# An antibody Fv against an ochrophyte SKP1 protein

The target was an SKP1 component POZ domain-containing protein from Ochrophyta. The site combined strands and loops, where acidic side chains surrounded a small patch of valine and proline, with a neighboring helical surface.

Target sequence: MLHPNLQVSKEGDDFPVDIDVARMSELVKGMLDEDNDDDEDTEIPLPNVKAAVLRKVIEFCQHHKGEPMTEIEKPLKSARMGEVVQKWYADFVNVEQVLLFELILAANYMDIKPLLDLTCATVASMIKGKTPEEIRKNVQYCK

The binder was an antibody Fv, with this starting sequence: VH: QVQLQQSGPELEKPGASVKISCKASGYTFTDFWMNWVKQSHGKSLEWIGLINPKKGRASYNQKFRGKATLTVDKSSSTAYMDLLSLTSEDSAVYFCARPDEYHEGFEYWGSGTPVTVSS VL: DIELTQSPAIMSASPGEKVTMTCSASSSGLMIHWYQQKSGTSPKRWIYDTSNLASGVPGRFSGSGSGNSYSLTISSVEAEDDATYYCQQTKILPYTFGSGTKVEIK

Backbone model:
Amino acid sequence: MLHPNLQVSKEGDDFPVDIDVARMSELVKGMLDEDNDDDEDTEIPLPNVKAAVLRKVIEFCQHHKGEPMTEIEKPLKSARMGEVVQKWYADFVNVEQVLLFELILAANYMDIKPLLDLTCATVASMIKGKTPEEIRKNVQYCK
Amino acid sequence: QVQLQQSGPELEKPGASVKISCKASGYTFTDFWMNWVKQSHGKSLEWIGLINPKKGRASYNQKFRGKATLTVDKSSSTAYMDLLSLTSEDSAVYFCARPDEYHEGFEYWGSGTPVTVSS
Amino acid sequence: DIELTQSPAIMSASPGEKVTMTCSASSSGLMIHWYQQKSGTSPKRWIYDTSNLASGVPGRFSGSGSGNSYSLTISSVEAEDDATYYCQQTKILPYTFGSGTKVEIK
């Protein structure tokens, strides 16, 4: 029987996540690989990630496990995310700007490359016609 | 105002154990992880571990597994650290520390609990 | 474990001088914070996430850095800046601290 890990948010909320889904995060994967303990459940502290954001991250990782995201080419060939990635992923990032930036921060913190690529591409599609100052302030982790 | 009030200095013999307390006030105790830090005389700070006060589960620096045990009492908003099988290497000042609401470093620190282990 | 190497270990400065201390990390992509500690007291968060000043920190302090190298600068030191400064990373467990830079004001 697989023992799910418990990802613990900034607020202390528990999120049970299947190990194969959790390993999409290189940060969590590193914690799981260093744990030799036979304990029933492994707690993974993620004190930098809000519960609402972690819920979205887990949703992304669960979907990606079943339907991996199309690799995003650089430079972007379209400003329309539905033309860059599958519809589910385009819909996933169609969120309020604050949440989008929180997802960038979480993807960077947890080292989830497909999520970082998706959220950064979404911001890139938004920046056509915007000043570099507006962009630089909010996307320091997108290169 | 957020305050972390630590128990007073301890003087112990090798092989003894001590329990250090950290009473939190001015915020909702279960909303923030509690960290513990060791500072040896004039030396660098060492992170011991952190504890989720809602569930009382701790994660430790491997260096301190078997030496330190972290617990909480939610009803008194108090975090505890037990140090076991004391040696002179355990002589230090021990701090509890709480992160800020965005988890960007340790915003509040306890006053520190000196522990002296005399041979 | 992530190693944070602070340099110099000790420095002296006269009031009005500019001082800079460094924190070199063994890995990139970290969240780096700085603490000020005066003798016999608890550390105080001074700079967080590379460059943000904590509440109440004088404007003469600044932080910078990226990749593996981070700095704390005091543009014009004052007597009250006599303290030890520690860097810390909080991304990869176990969290780790640098060994400190002691600043002595003459």
């Amino acid at each position: 029987m697989l023992h799910p890990n418990l990802q613990v948010s900034k607020e202390g909320d528990d999120f049970p996540v299947d190990i194969d889904v959790a390993r999409m995060s290189e940060l969590v994967k590193g914690m799981l690989d260093e744990d030799n303990d036979d304990d029933e459940d492994t707690e993974i502290p993620l004190p930098n990630v809000k519960a609402a954001v972690l819920r979205k991250v887990i949703e992304f990782c669960q979907h990606h496990k079943g339907e991996p995201m199309t690799e995003i080419e650089k430079p972007l060939k379209s400003a329309r995310m539905g033309e860059v990635v599958q519809k589910w992923y385009a819909d996933f990032v169609n969120v309020e700007q604050v949440l989008l930036f929180e997802l960038i921060l979480a993807a960077n913190y947890m080292d989830i490359k497909p999520l970082l690529d998706l959220t950064c591409a979404t911001v890139a599609s938004m920046i056509k016609g915007k000043t570099p100052e507006e962009i630089r302030k909010n996307v320091q982790y997108c290169k | 105002q957020v305050q972390l009030q630590q128990s007073g200095p301890e003087l112990e013999k090798p092989g003894a154990s001590v329990k250090i307390s950290c009473k939190a006030s001015g915020y909702t105790f279960t909303d923030f992880w509690m960290n513990w830090v060791k500072q040896s005389h004039g030396k660098s700070l060492e992170w011991i571990g952190l504890i989720n006060p809602k569930k009382g589960r701790a994660s430790y620096n491997q260096k301190f597994r078997g030496k330190a045990t972290l617990t909480v009492d939610k009803s008194s908003s108090t975090a505890y650290m037990d140090l076991l099988s004391l040696t002179s290497e355990d002589s230090a000042v021990y701090f509890c520390a709480r992160p800020d609401e965005y988890h960007e470093g340790f915003e509040y620190w306890g006053s520190g609990t000196p522990v002296t282990v005399s041979s | 474990d992530i190693e944070l190497t602070q340099s110099p270990a000790i420095m002296s400065a006269s009031p009005g001088e500019k001082v800079t201390m460094t924190c070199s990390a063994s890995s990139s992509g970290l969240m780096i914070h700085w603490y000020q500690q005066k003798s016999g007291t608890s550390p105080k968060r001074w700079i967080y996430d590379t460059s943000n000043l904590a509440s109440g920190v004088p404007g003469r302090f600044s932080g910078s850095g990226s990749g593996n190298s981070y700095s704390l600068t005091i543009s014009s030191v004052e007597a009250e800046d006599d303290a030890t400064y520690y860097c810390q990373q909080t991304k990869i467990l176990p969290y780790t601290f640098g060994s400190g830079t002691k600043v002595e004001i003459k």

All structures and binding outcomes here came from computational prediction, and none from an experiment. Residues are numbered sequentially along each chain, not by an antibody scheme. Each candidate was made from the best design so far, the working design, and compared with it.

## The CDR3 loops

The first candidate carried heavy-chain p.Glu101Ile in CDR-H3, where the glutamate's backbone hydrogen-bonded to target Lys10. The result was a large loss of predicted affinity. The Fv could no longer be placed reliably on the target, leaving no new contacts to interpret. A hydrophobic, β-branched side chain may have disturbed the loop's shape, and Glu101 stayed.

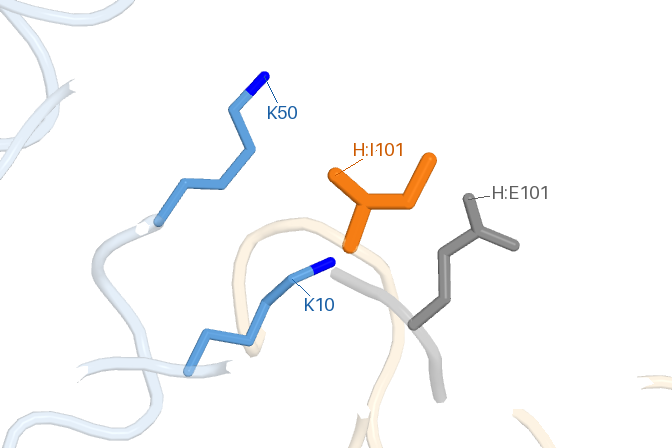
Heavy-chain p.Glu101Ile, with the old side chain in gray, the new one in orange, and target Lys10 and Lys50 in blue. Throughout, dashed lines are the polar contacts of just the one model drawn; the text goes by what most predictions agree on, which may be fewer bonds.

Light-chain p.Tyr95Phe removed the hydroxyl from a CDR-L3 tyrosine that only grazed target Pro47. With this substitution introduced, predicted affinity fell sharply. No dependable binding mode emerged, and so slight a contact hardly explained the loss. The hydroxyl may have helped organize the antibody's own loops.

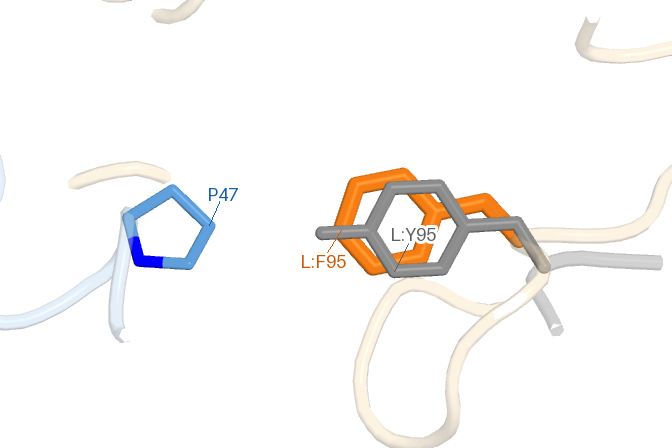
Light-chain p.Tyr95Phe, shown with target Pro47.

## CDR-H2 and the target's strands

Heavy-chain p.Leu50Ser changed a CDR-H2 leucine that had no persistent contact with the target. Introducing it greatly decreased computed affinity, and the arrangement of the complex became uncertain. Leucine plausibly supported the binding surface from underneath, filling space that a small polar serine could not.

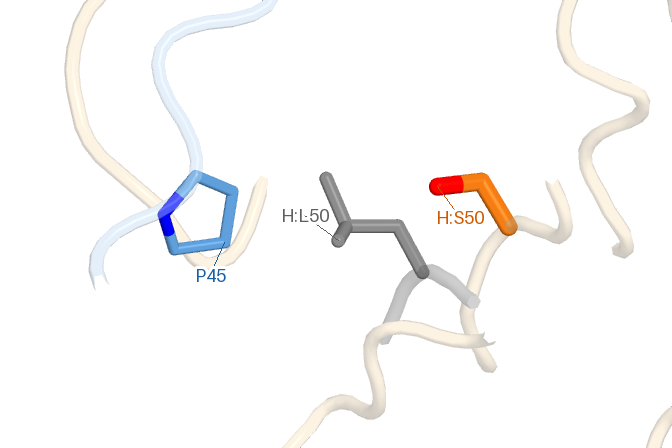
Heavy-chain p.Leu50Ser, shown with target Pro45.

Heavy-chain p.Ser59Tyr, again made on the starting sequence, replaced a serine that just reached target Pro45. In the prediction, it strongly favored binding and was carried forward. The tyrosine lay against target Glu43 and Pro45 and hydrogen-bonded to Glu43, while heavy-chain Lys55 gained a hydrogen bond to the backbone of target Gly12. The ring probably spanned a gap, offering a flat face to the proline and a polar group to the glutamate.

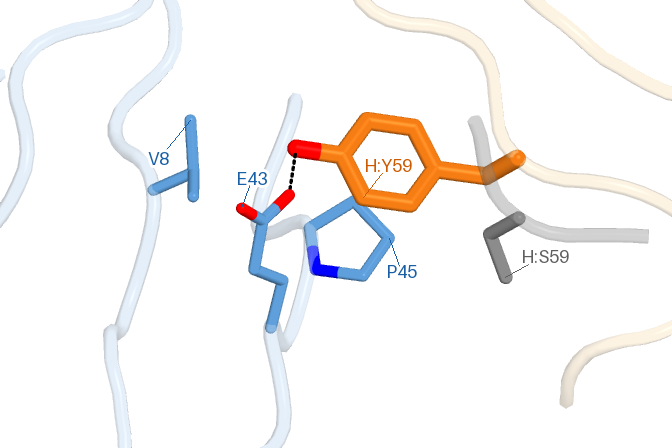
Heavy-chain p.Ser59Tyr, shown with target Val8, Glu43 and Pro45.

Heavy-chain p.Arg57Thr replaced an arginine that formed salt bridges with target Asp14 and Glu43 and rested against the latter. This candidate lost predicted affinity and was set aside. Threonine scarcely reached Glu43, and hydrogen bonds from heavy-chain Asn52 and Lys55 to the target backbone disappeared. Heavy-chain Lys54 and Lys55 picked up salt bridges to target Asp13 and Glu43, respectively, but these apparently could not make up for arginine's reach and charge.

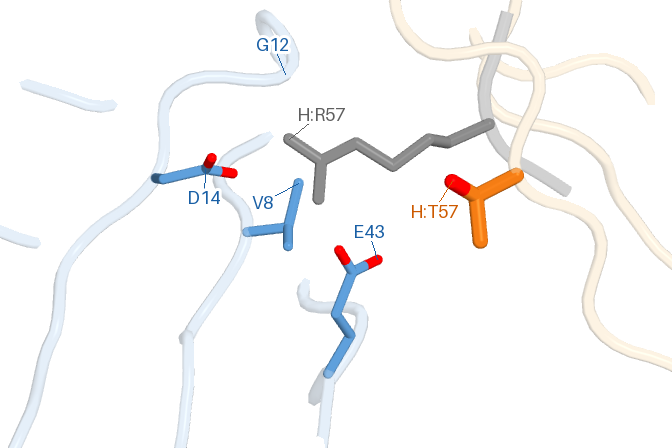
Heavy-chain p.Arg57Thr, shown with target Val8, Gly12, Asp14 and Glu43.

## CDR-H3 and CDR-H2 beside the target's loops

Heavy-chain p.Glu104Gly removed a CDR-H3 side chain that formed a salt bridge with target Lys137. With glycine in place, predicted affinity rose, and this became the working design. Gly104 itself only brushed target Asn48. Elsewhere, heavy-chain Phe32 and Trp33 settled against target Lys10, and Trp33 regained a hydrogen bond to the backbone of target Ser9, although heavy-chain Asn52 and Lys55 lost their hydrogen bonds to the target backbone. A smaller or more flexible residue may have let CDR-H1 seat better, which seemed to outweigh the salt bridge.

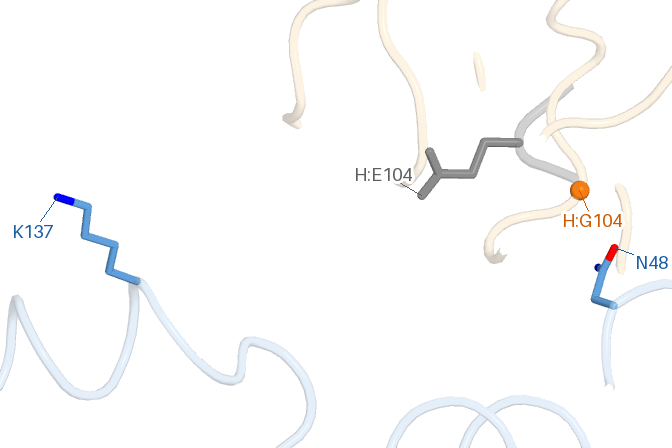
Heavy-chain p.Glu104Gly, shown with target Asn48 and Lys137.

Heavy-chain p.Lys54Val altered a CDR-H2 lysine that leaned on target Gly12 and paired with Asp13. Introducing it left modelled affinity about unchanged, so lysine stayed. Valine made only glancing contact with target Glu11. Heavy-chain Lys55 traded target Asp14 for Gly12, and heavy-chain Arg57 took up the Asp14 salt bridge, suggesting that neighboring basic residues could cover for the missing lysine.

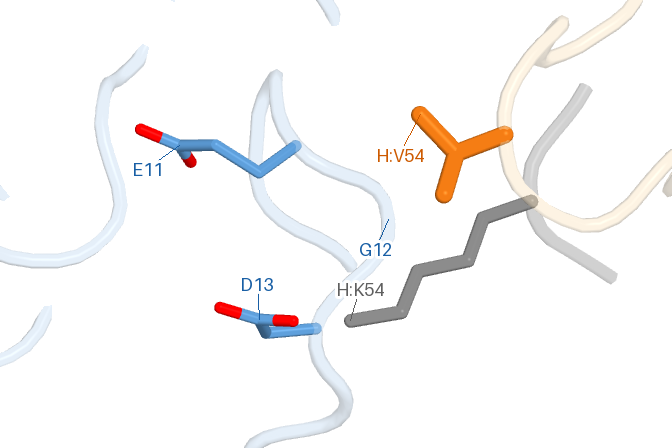
Heavy-chain p.Lys54Val, shown with target Glu11, Gly12 and Asp13.

Heavy-chain p.Gly104Lys put a long, positive side chain where glycine had skimmed target Asn48. The substitution disfavored predicted binding, and glycine was kept. Lysine made marginal contact with target Tyr141, and the CDR-H1 contacts with target Ser9 and Lys10 that had arrived with glycine were lost. Since both glutamate and lysine fared worse than glycine, size or backbone freedom probably mattered more than the sign of the charge.

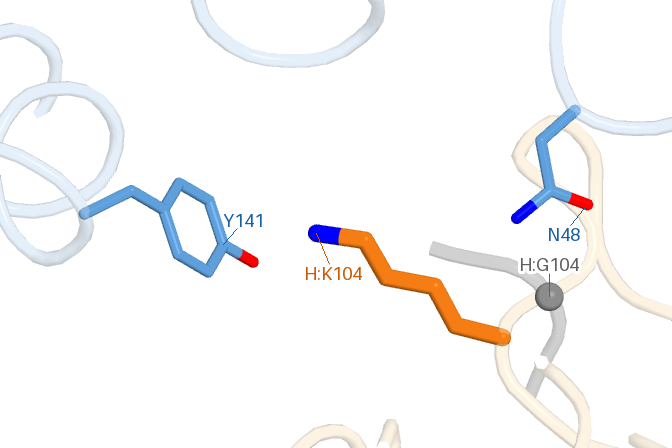
Heavy-chain p.Gly104Lys, shown with target Asn48 and Tyr141.

## The light-chain side

Light-chain p.Ile92Val shortened a CDR-L3 residue in faint contact with target Leu27. Predicted affinity was on a par with the working design, which was retained. Valine had no lasting target contact, while the backbone of heavy-chain Glu101 recovered its hydrogen bond to target Lys10. Isoleucine's extra carbon seemed to contribute little.

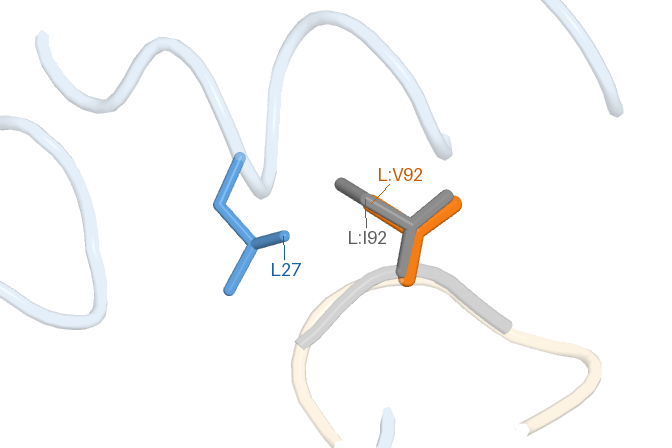
Light-chain p.Ile92Val, shown with target Leu27.

Light-chain p.Ser51Leu enlarged a CDR-L2 serine that lightly touched target Gln140. With leucine introduced, computed affinity held steady, and the substitution was not kept. Leucine rested against Gln140, and light-chain Asp49 now hydrogen-bonded to that glutamine through its backbone instead. Hydrophobic contact with a polar loop residue presumably offered little benefit.

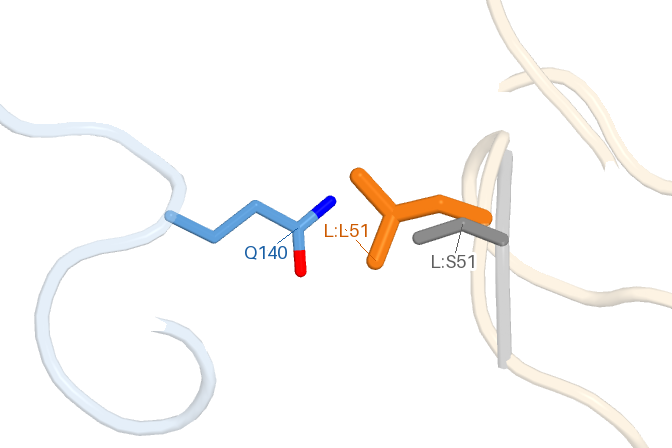
Light-chain p.Ser51Leu, shown with target Gln140.

Light-chain p.Ser51Asn placed an amide at the same position on the fringe of target Gln140. Introducing it made essentially no difference to predicted affinity, and serine remained. Asparagine engaged Gln140 no more than serine had. The position appeared tolerant of both polar and nonpolar side chains.

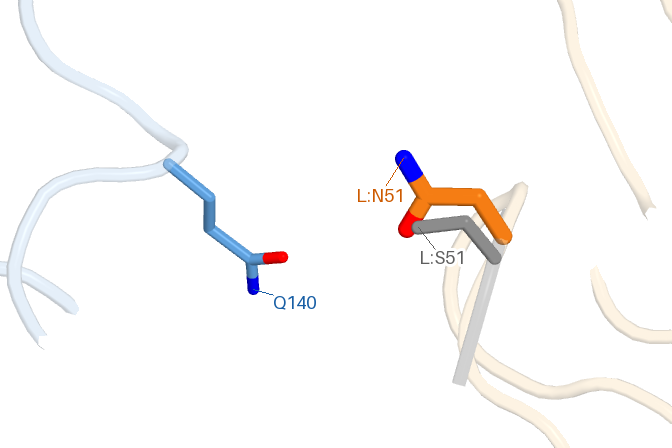
Light-chain p.Ser51Asn, shown with target Gln140.

## CDR-H1 and CDR-H2 across the strands

Heavy-chain p.Trp33Leu replaced a CDR-H1 tryptophan that lay against target Val8, Lys10, Pro45 and Pro47 and hydrogen-bonded to the backbone of Ser9 and Lys10. It strongly disfavored modelled binding and was dropped. Leucine kept only the Pro47 contact, and heavy-chain Lys54 and Lys55 lost their hold on target Gly12 and Asp14. New contacts from heavy-chain His103 to target Asn48, Leu105 and Tyr109 did not compensate. Hydrophobicity alone was apparently insufficient, as leucine lacks both the breadth of the indole and its hydrogen-bond donor.

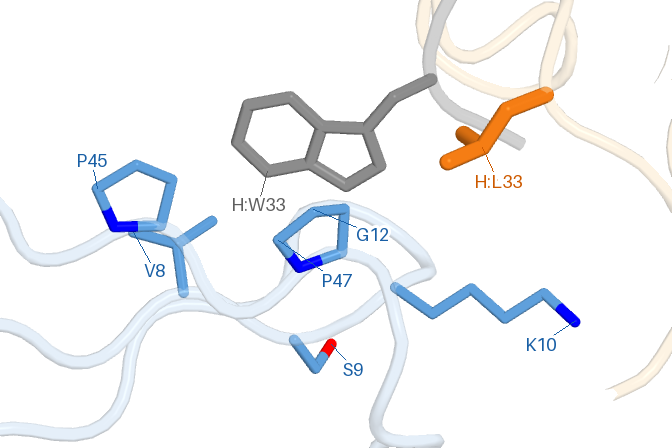
Heavy-chain p.Trp33Leu, shown with target Val8, Ser9, Lys10, Gly12, Pro45 and Pro47.

Heavy-chain p.Lys55Ser removed a CDR-H2 lysine that sat against target Asp14 in a salt bridge. The candidate roughly matched the working design in predicted affinity and did not replace it. Serine found no stable partner on the target. The ion pair may have been worth little, as is common when water competes for both charges.

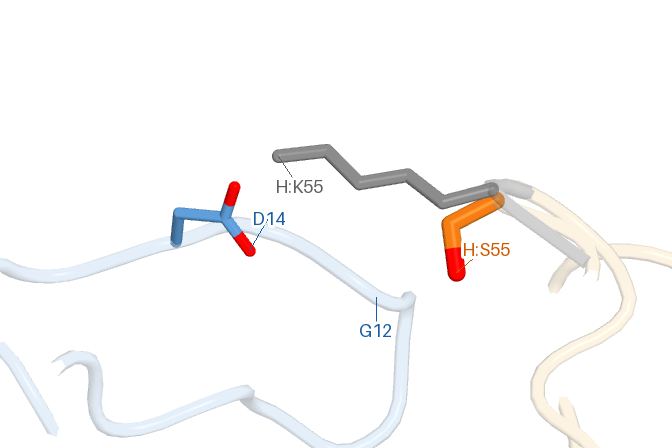
Heavy-chain p.Lys55Ser, shown with target Gly12 and Asp14.

Heavy-chain p.Phe32Gln exchanged the CDR-H1 ring lying along target Lys10 for a polar side chain. With glutamine there, expected affinity stayed about level, and phenylalanine was retained. Glutamine also lay against Lys10, and the backbone of heavy-chain Glu101 gained a hydrogen bond to that lysine. The contact did not seem to require an aromatic ring.

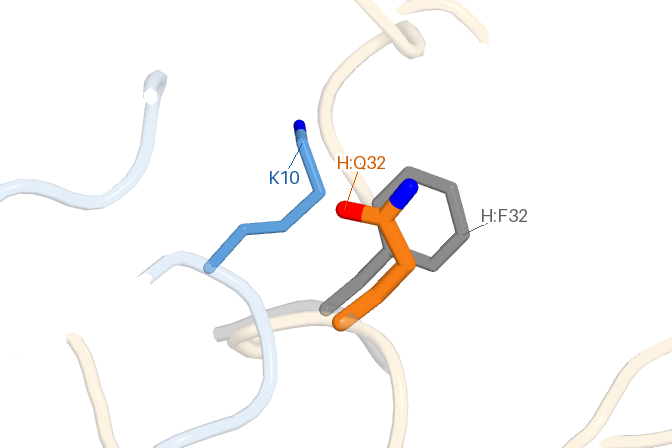
Heavy-chain p.Phe32Gln, shown with target Lys10.

Heavy-chain p.Tyr59His changed the CDR-H2 tyrosine that covered target Glu43 and Pro45 and hydrogen-bonded to Glu43. Introducing it increased predicted affinity, giving a new working design. Histidine made the same contacts, so these did not explain the gain. Its smaller, more polar ring may have fitted more comfortably beside the carboxylate while still reaching farther than serine.

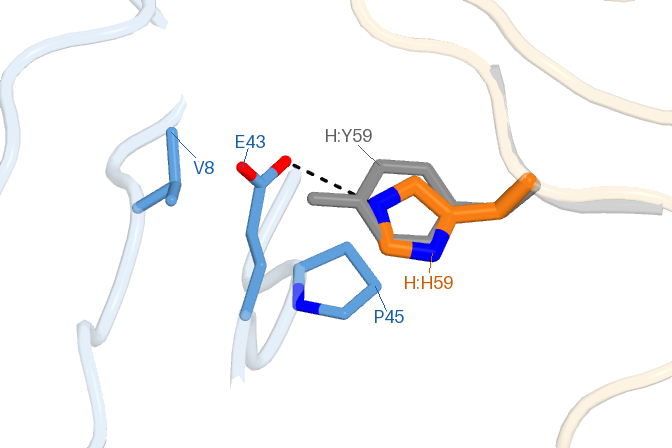
Heavy-chain p.Tyr59His, shown with target Val8, Glu43 and Pro45.

## The whole interface

The best design overall was heavy-chain p.Ser59His/p.Glu104Gly, with the light chain unchanged. It was predicted to bind far better than the starting Fv, and its interface was modelled with confidence.

Final sequence: VH: QVQLQQSGPELEKPGASVKISCKASGYTFTDFWMNWVKQSHGKSLEWIGLINPKKGRAHYNQKFRGKATLTVDKSSSTAYMDLLSLTSEDSAVYFCARPDEYHGGFEYWGSGTPVTVSS VL: DIELTQSPAIMSASPGEKVTMTCSASSSGLMIHWYQQKSGTSPKRWIYDTSNLASGVPGRFSGSGSGNSYSLTISSVEAEDDATYYCQQTKILPYTFGSGTKVEIK

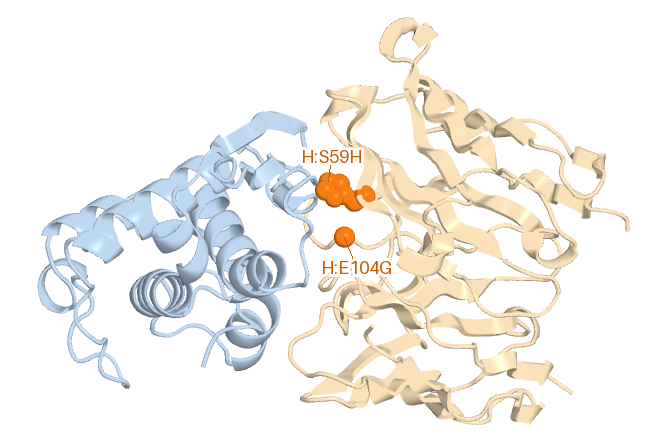
The final complex, with the target in pale blue, the binder in pale orange and the changes of heavy-chain p.Ser59His/p.Glu104Gly as orange spheres.

The predictions favored a binder built around heavy-chain Trp33, whose broad ring covered target Val8, Pro45 and Pro47 and which also hydrogen-bonded to the nearby target backbone. Beside target Glu43, they favored the long, positive heavy-chain Arg57 and a hydrogen-bonding ring at heavy-chain position 59, with histidine ahead of tyrosine. At heavy-chain position 104, they preferred glycine to either long, charged residue tried.

On the rest of the site, heavy-chain Tyr102 met target Glu102 and Leu105, light-chain Met31 and Lys91 met target Tyr109, and Lys91 also paired with target Asp111. Light-chain Asp49 hydrogen-bonded to target Gln140 and Tyr141. These binder residues were never varied, so their importance remained untested. Heavy-chain positions 32, 54 and 55 and light-chain positions 51 and 92 tolerated the single substitutions tried, without clear benefit.

The predictions argued against shrinking heavy-chain Trp33 or Arg57. They also favored keeping heavy-chain Leu50 and Glu101 and light-chain Tyr95, where substitutions were very costly even though those residues had limited or no direct contact with the target.